Biochemist: The target is a DUF2312 domain-containing protein from Hyphomicrobiales: MDKTTLLTLFTEARRRAEAGDLDIMAQYEIIRELEKQGLPSEKARAILARLIEAQDIDLAEMERLLDVMDQG

The starting binder is a nanobody, numbered sequentially along its chain: QVQLQESGGGLVQPGGSLRLSCAASGTIIRSRIFGWYRQAPGKERELVASIFSNGETLYAESVEGRFTISRDNVKNTLYLQMNSLKPEDTAMYYCRDYHNGSWGQGTQVTVSS

Modelled complex:
């Protein structure tokens, strides 16, 4: 895989991770509001867990791609 | 710049229906978290309905079964369908974008005979 392709994949993973961070922050805010009002938050917390998992995957992809680019 | 504009409020008799709209600009409705709040005179602003990034919804007990939150991603607009309206639903209604913390100006709903 050439370096141009590796940079493209890295940039795409970085963009997803940045969007995921914003989604996680918004999800925390709605959870806070639900709990303040005494409304059920379990569904919202399950969504948060999935957002965090997706973020971790994208961050690991970025790290892996950096390692591959450094070995060339 | 994010702008939220509520509309669709008005005067309605008990048992009636209204559909509120929240038109968004500078932000995207698709896959983002939005909520509808209301504030009656002399009371705290309260969350009545929310829609999550995956499309799931949640309602305050006082409105569950009567109110429905939805969105139209093409029109970039959030909706609140309010059925079986009661005098206690009288309030100023606001939409909120949780990604940027923005609020609309509000639209008044008045339910009286």
């Amino acid at each position: 895989m050439d370096k141009t392709t590796l940079l493209t994949l890295f940039t795409e993973a970085r963009r997803r991770a940045e969007a995921g961070d914003l989604d996680i922050m918004a999800q925390y805010e709605i959870i806070r509001e639900l709990e303040k009002q005494g409304l059920p938050s379990e569904k919202a917390r399950a969504i948060l867990a999935r957002l965090i998992e997706a973020q971790d995957i994208d961050l690991a992809e970025m790290e892996r791609l950096l390692d591959v680019m450094d070995q060339g | 710049q994010v702008q939220l504009q509520e509309s669709g409020g008005g005067l309605v008799q008990p048992g009636g229906s209204l559909r509120l709209s929240c038109a968004a600009s500078g932000t995207i409705i698709r896959s983002r978290i939005f909520g509808w709040y209301r504030q009656a005179p002399g009371k705290e602003r309260e969350l009545v309905a929310s829609i999550f990034s995956n499309g799931e919804t949640l309602y305050a007990e006082s409105v569950e079964g009567r109110f429905t939150i939805s969105r139209d991603n093409v029109k970039n607009t959030l909706y609140l369908q309010m059925n079986s309206l009661k005098p206690e639903d009288t309030a100023m209604y606001y939409c909120r974008d949780y990604h940027n913390g923005s609020w609309g100006q509000g639209t008044q709903v008045t339910v009286s005979s």

Where do they meet?

Structural biologist: On a helical target surface, where A26, I30, L34 and I47 offer nonpolar packing beside acidic D23, E29 and E33. The binder uses all three CDRs and some framework. Every structure here is modelled, and every binding verdict is a prediction, not a measurement. Each design mutates the best so far, the template.

Biochemist: What are S53Q and H99Y likely to do to binding?

Structural biologist: They're predicted to diminish it greatly. Binder S53 grazes target I47, while H99 meets target L22 and A26 and hydrogen-bonds to D23. The mutant has no reliable pose, and neither mutation can be singled out.

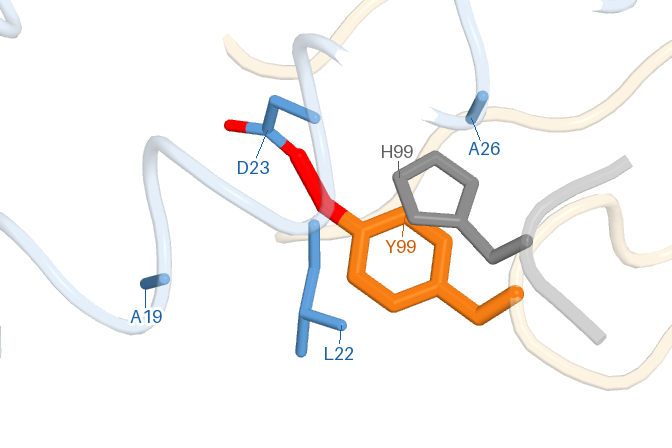
H99Y near target L22, D23 and A26, with the old side chain gray, the new orange and target residues blue. In every panel, a dashed line is a polar contact in that particular model; some don't hold up in repeat predictions, and the text doesn't count them.

Biochemist: Any binding penalty from S53I?

Structural biologist: None; it's a predicted bonus, and the new template. This CDR2 position goes from grazing target I47 to packing against D23 and L51, presumably burying more surface.

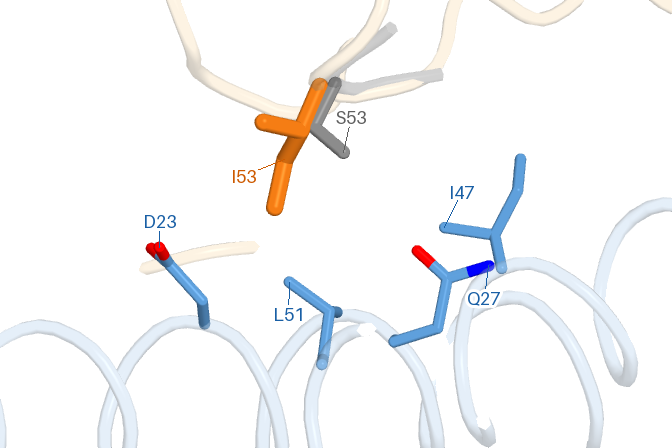
S53I near target D23, I47 and L51.

Biochemist: Is F52L with L58N an improvement or a regression?

Structural biologist: A large predicted improvement, and both carry forward. The pose shifts: binder residue 52 leaves target I30, A44 and I47 for D23 and L51. Residue 58 trades target L34 for I30 and a hydrogen bond to Q27, a natural partner for an amide. Either mutation could drive the gain.

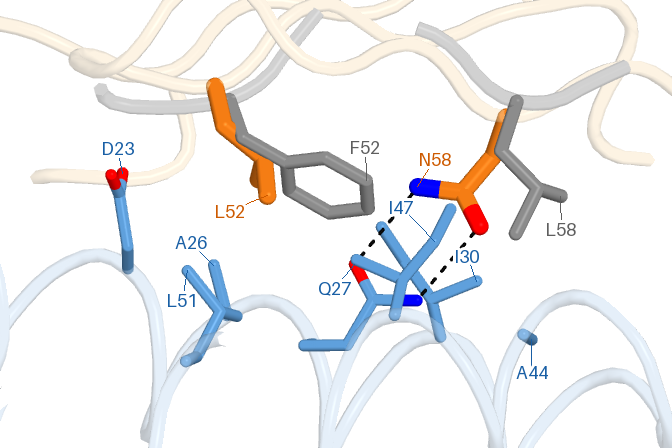
F52L and L58N near target D23, Q27, I30 and L51, the old binder overlaid on the new pose.

Biochemist: Do I33A and I53S make the binder stick better?

Structural biologist: No, predicted binding worsens. In CDR1, alanine gives up packing against target L22 and A26. Serine hydrogen-bonds to target D23 but loses A19 and L22, suggesting that a polar bond doesn't repay the lost packing.

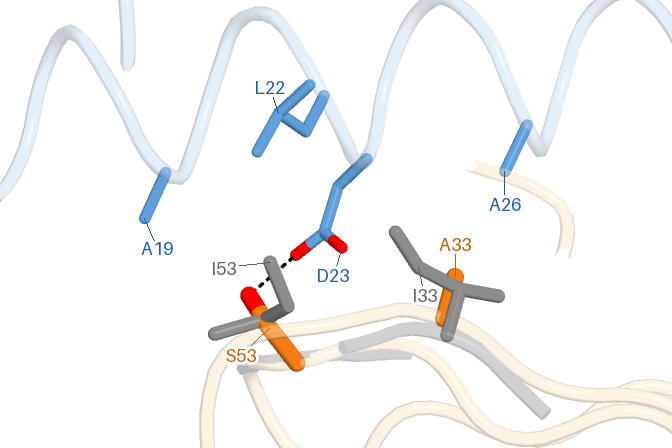
I53S and I33A near target A19, L22, D23 and A26.

Biochemist: What should I33T with Y98N do to binding?

Structural biologist: The pair is expected to diminish it. Threonine swaps packing against target L22 for a hydrogen bond to D23. In CDR3, asparagine loses tyrosine's contacts with target E29 and I30, perhaps for lack of reach.

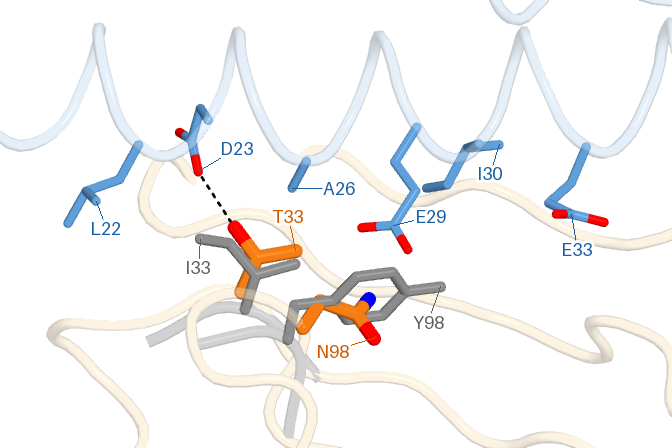
I33T and Y98N near target D23, E29 and I30.

Biochemist: Any penalty from I33A with T57I?

Structural biologist: None; the pair is a computed bonus and joins the template. Binder A33 loses packing and only skims target D23 and A26, while binder H99 picks up target L22. Residue 57 hardly reaches target I47 before or after, so the contacts don't readily explain the gain.

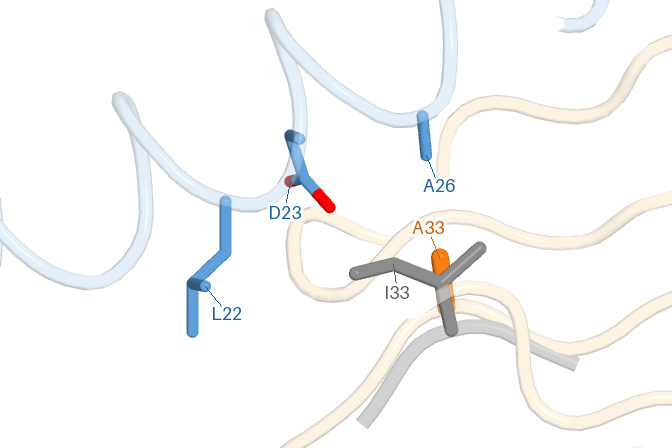
I33A near target L22, D23 and A26.

Biochemist: Is I53P with E56R an improvement or a regression?

Structural biologist: A large predicted regression, without a dependable pose. The template's I53 makes a backbone hydrogen bond to target D23, and its E56 pairs with target R50. Proline could distort that backbone, and arginine would face a like charge.

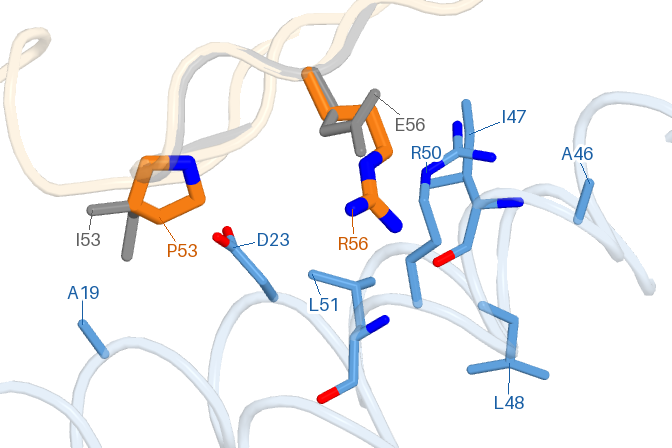
I53P and E56R overlaid on the earlier pose, near target D23 and R50.

Biochemist: Do I53L and Y98F tighten binding?

Structural biologist: No, it's predicted to weaken. Leucine keeps isoleucine's contacts with target A19, L22 and D23, and phenylalanine keeps tyrosine's with A26 and I30. The contacts leave this loss unexplained.

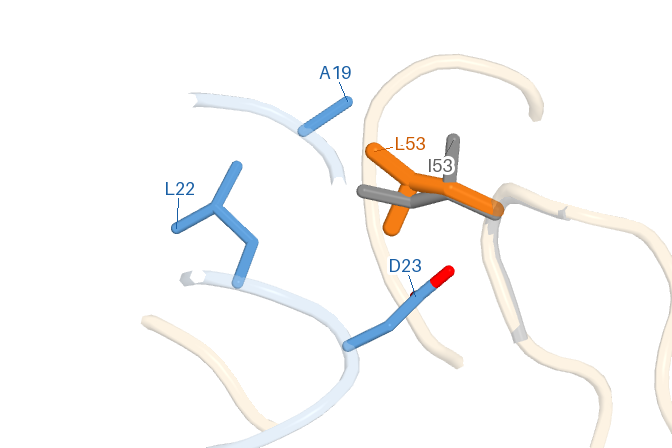
I53L near target A19, L22 and D23.

Biochemist: What's the likely effect of I53K with I57Y?

Structural biologist: A large drop in predicted binding. Lysine retains target A19 and the backbone bond to D23, but stops packing against L22 and D23. Binder residue 57 stays peripheral. A flexible, charged chain may cover this patch poorly, though its effect isn't isolated.

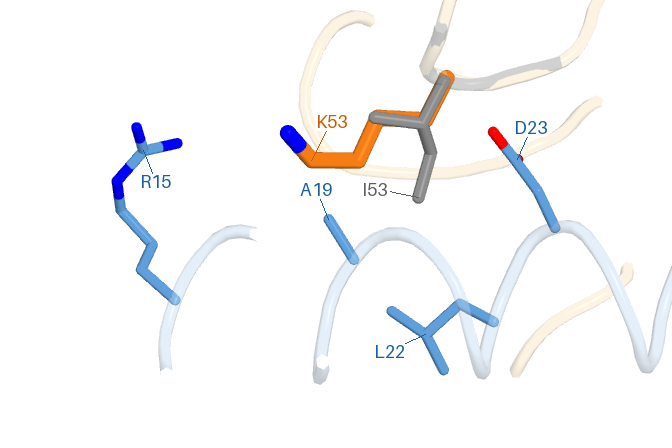
I53K near target R15, A19, L22 and D23.

Biochemist: Any penalty from S50T with L52Q?

Structural biologist: Yes, a large predicted one. Threonine loses serine's faint contact with target I30, and glutamine leaves target D23 and L51 for Q27, I30 and I47. The pose shifts, taking binder I53 off target A19 and L22, which may be the cost.

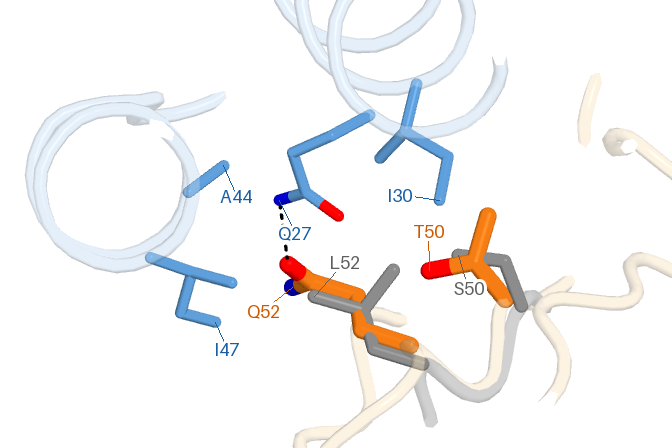
L52Q and S50T near target Q27, I30 and I47, the old binder overlaid on the new pose.

Biochemist: Is L52A with R96N a step forward or back?

Structural biologist: A long step back in predicted binding, with no trustworthy pose. Alanine shortens the side chain lying against target D23 and L51, and asparagine removes the CDR3 charge that pairs with target E29 and E33. Either could matter.

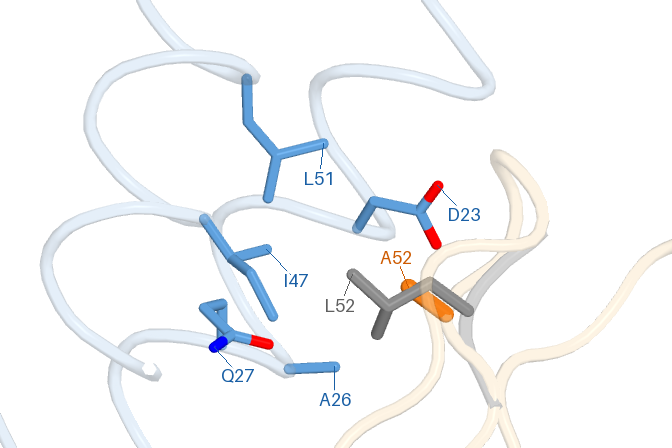
L52A overlaid on the earlier pose, near target D23 and L51.

Biochemist: Do S50I and N58F help it stick?

Structural biologist: No, modelled binding is far worse. Both new side chains reach target L34, but residue 58 loses its hydrogen bond to target Q27. Binder L52 also leaves target D23 and L51, so the added bulk seems to favor a poorer pose.

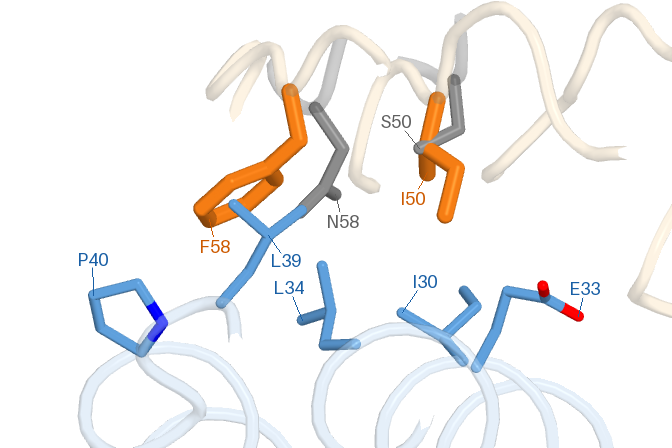
N58F and S50I near target I30 and L34, the old binder overlaid on the new pose.

Biochemist: What are N58D and Y98R likely to do?

Structural biologist: They're predicted to diminish binding sharply; no convincing pose emerges. Both original residues lie against target I30, where charges may be costly to bury. Aspartate also lacks the amide that could donate a hydrogen bond to target Q27.

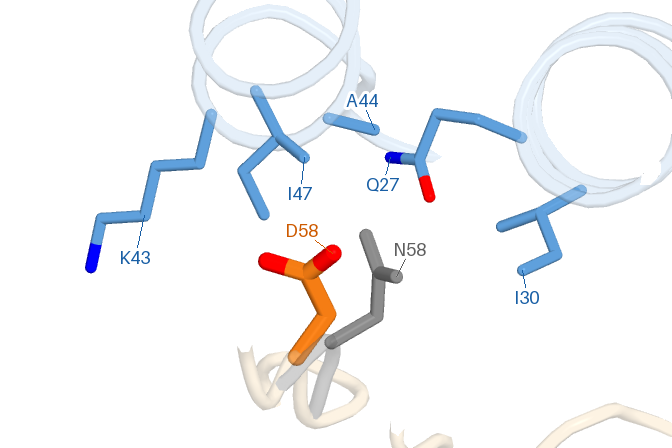
N58D overlaid on the earlier pose, near target Q27 and I30.

Biochemist: Any penalty from Y98F alone?

Structural biologist: None predicted, and no bonus either, so tyrosine stays. The ring still covers target A26 and I30 and adds E29, making the hydroxyl look dispensable. That points to I53L as the liability in the earlier pairing.

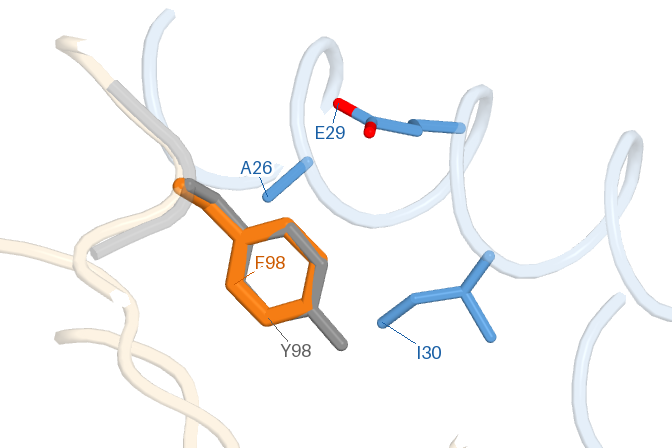
Y98F near target A26, E29 and I30.

Biochemist: Is S50W with H99V an improvement or a regression?

Structural biologist: A predicted regression. Valine preserves histidine's contact with target L22. Tryptophan engages target Q27 and I30, but binder N58 loses both, so the large ring may simply displace a useful neighbor.

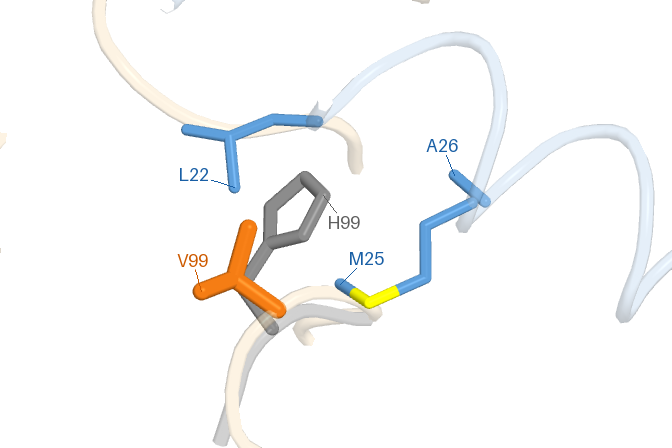
H99V near target L22, M25 and A26.

Biochemist: Does I57L improve binding?

Structural biologist: No, predicted binding stays roughly level, and the template stands. Either isomer only brushes target I47.

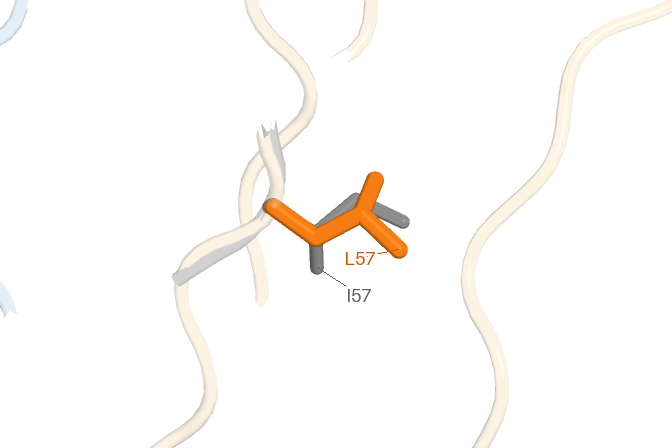
I57L, with no target residue close enough to draw.

Biochemist: What's H99S likely to do?

Structural biologist: Likely nothing, by the prediction, so histidine stays. Serine lets go of target L22, and binder R96 loses its salt bridge to target E33, while binder Y98 gains target E29. Neither lost contact seems essential.

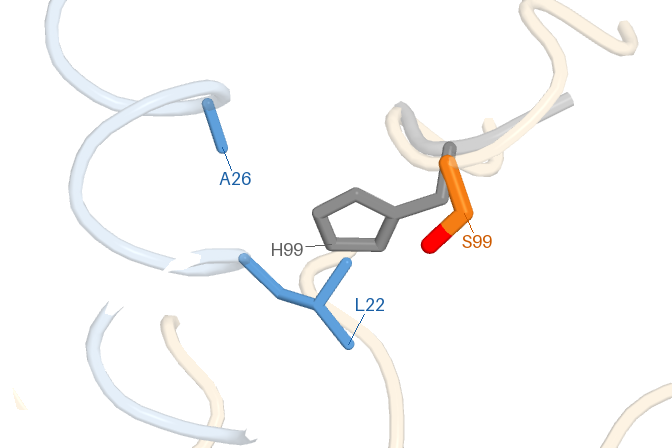
H99S near target L22 and A26.

Biochemist: Any penalty from L52Y?

Structural biologist: Yes, a large predicted penalty, and the binder can't be placed reliably. Leucine fits against target D23 and L51, where an aromatic ring is plausibly too bulky.

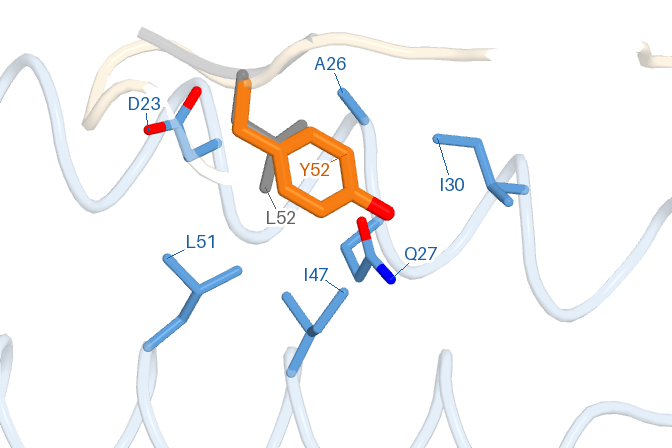
L52Y overlaid on the earlier pose, near target D23, Q27 and L51.

Biochemist: Is S31W an improvement or a regression?

Structural biologist: Neither; it's predicted to perform on par and isn't kept. This CDR1 serine skims target L22, and tryptophan adds only a glancing contact with target R15.

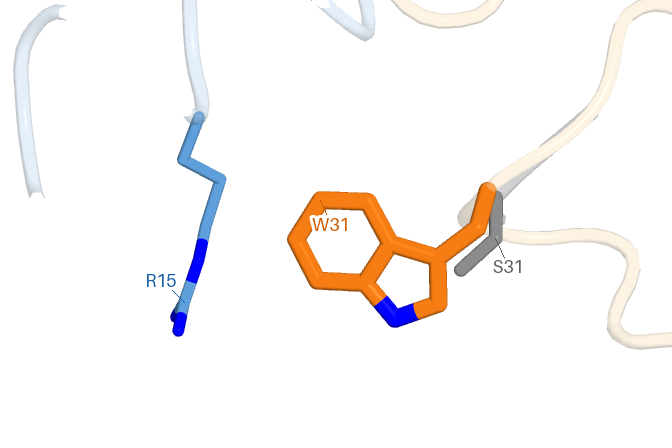
S31W near target R15.

Biochemist: Which design comes out best overall?

Structural biologist: The one carrying I33A, F52L, S53I, T57I and L58N, with a confidently modelled interface and far better predicted binding than the start: QVQLQESGGGLVQPGGSLRLSCAASGTIIRSRAFGWYRQAPGKERELVASILINGEINYAESVEGRFTISRDNVKNTLYLQMNSLKPEDTAMYYCRDYHNGSWGQGTQVTVSS

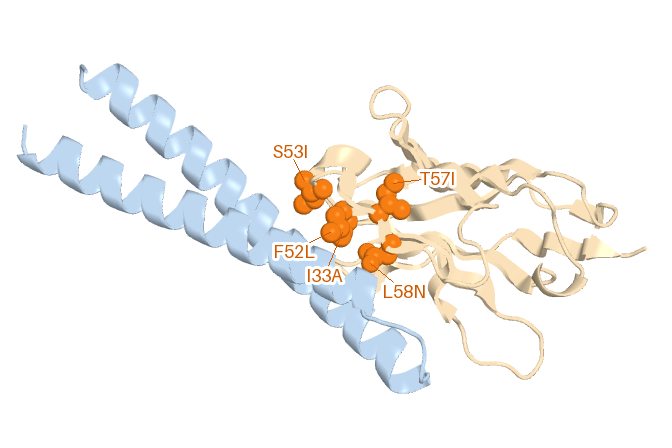
The final complex, target pale blue and binder pale orange, with side chains that differ from the start as orange spheres.

Biochemist: So what does this target want from a binder?

Structural biologist: The predictions favor a closely fitted CDR2: leucine at 52 against target D23 and L51, isoleucine at 53 over target A19, L22 and D23, and a neutral amide at 58 for target Q27, with a small residue at 50 leaving it room. In CDR3, either tyrosine or phenylalanine at 98 covers target A26 and I30.

Complementary charges surround that core, though none is tested alone: binder R96 meets target E29 and E33, binder E56 meets target R50, and framework E64 meets target K43. Binder positions 31, 57 and 99 tolerate the single mutations tried.

The predictions disfavor tyrosine at 52 and apparently even leucine at 53. Less certainly, since the evidence comes from paired mutations, they argue against small or polar residues at 52 and 53, bulk at 50, and charges at 58 and 98.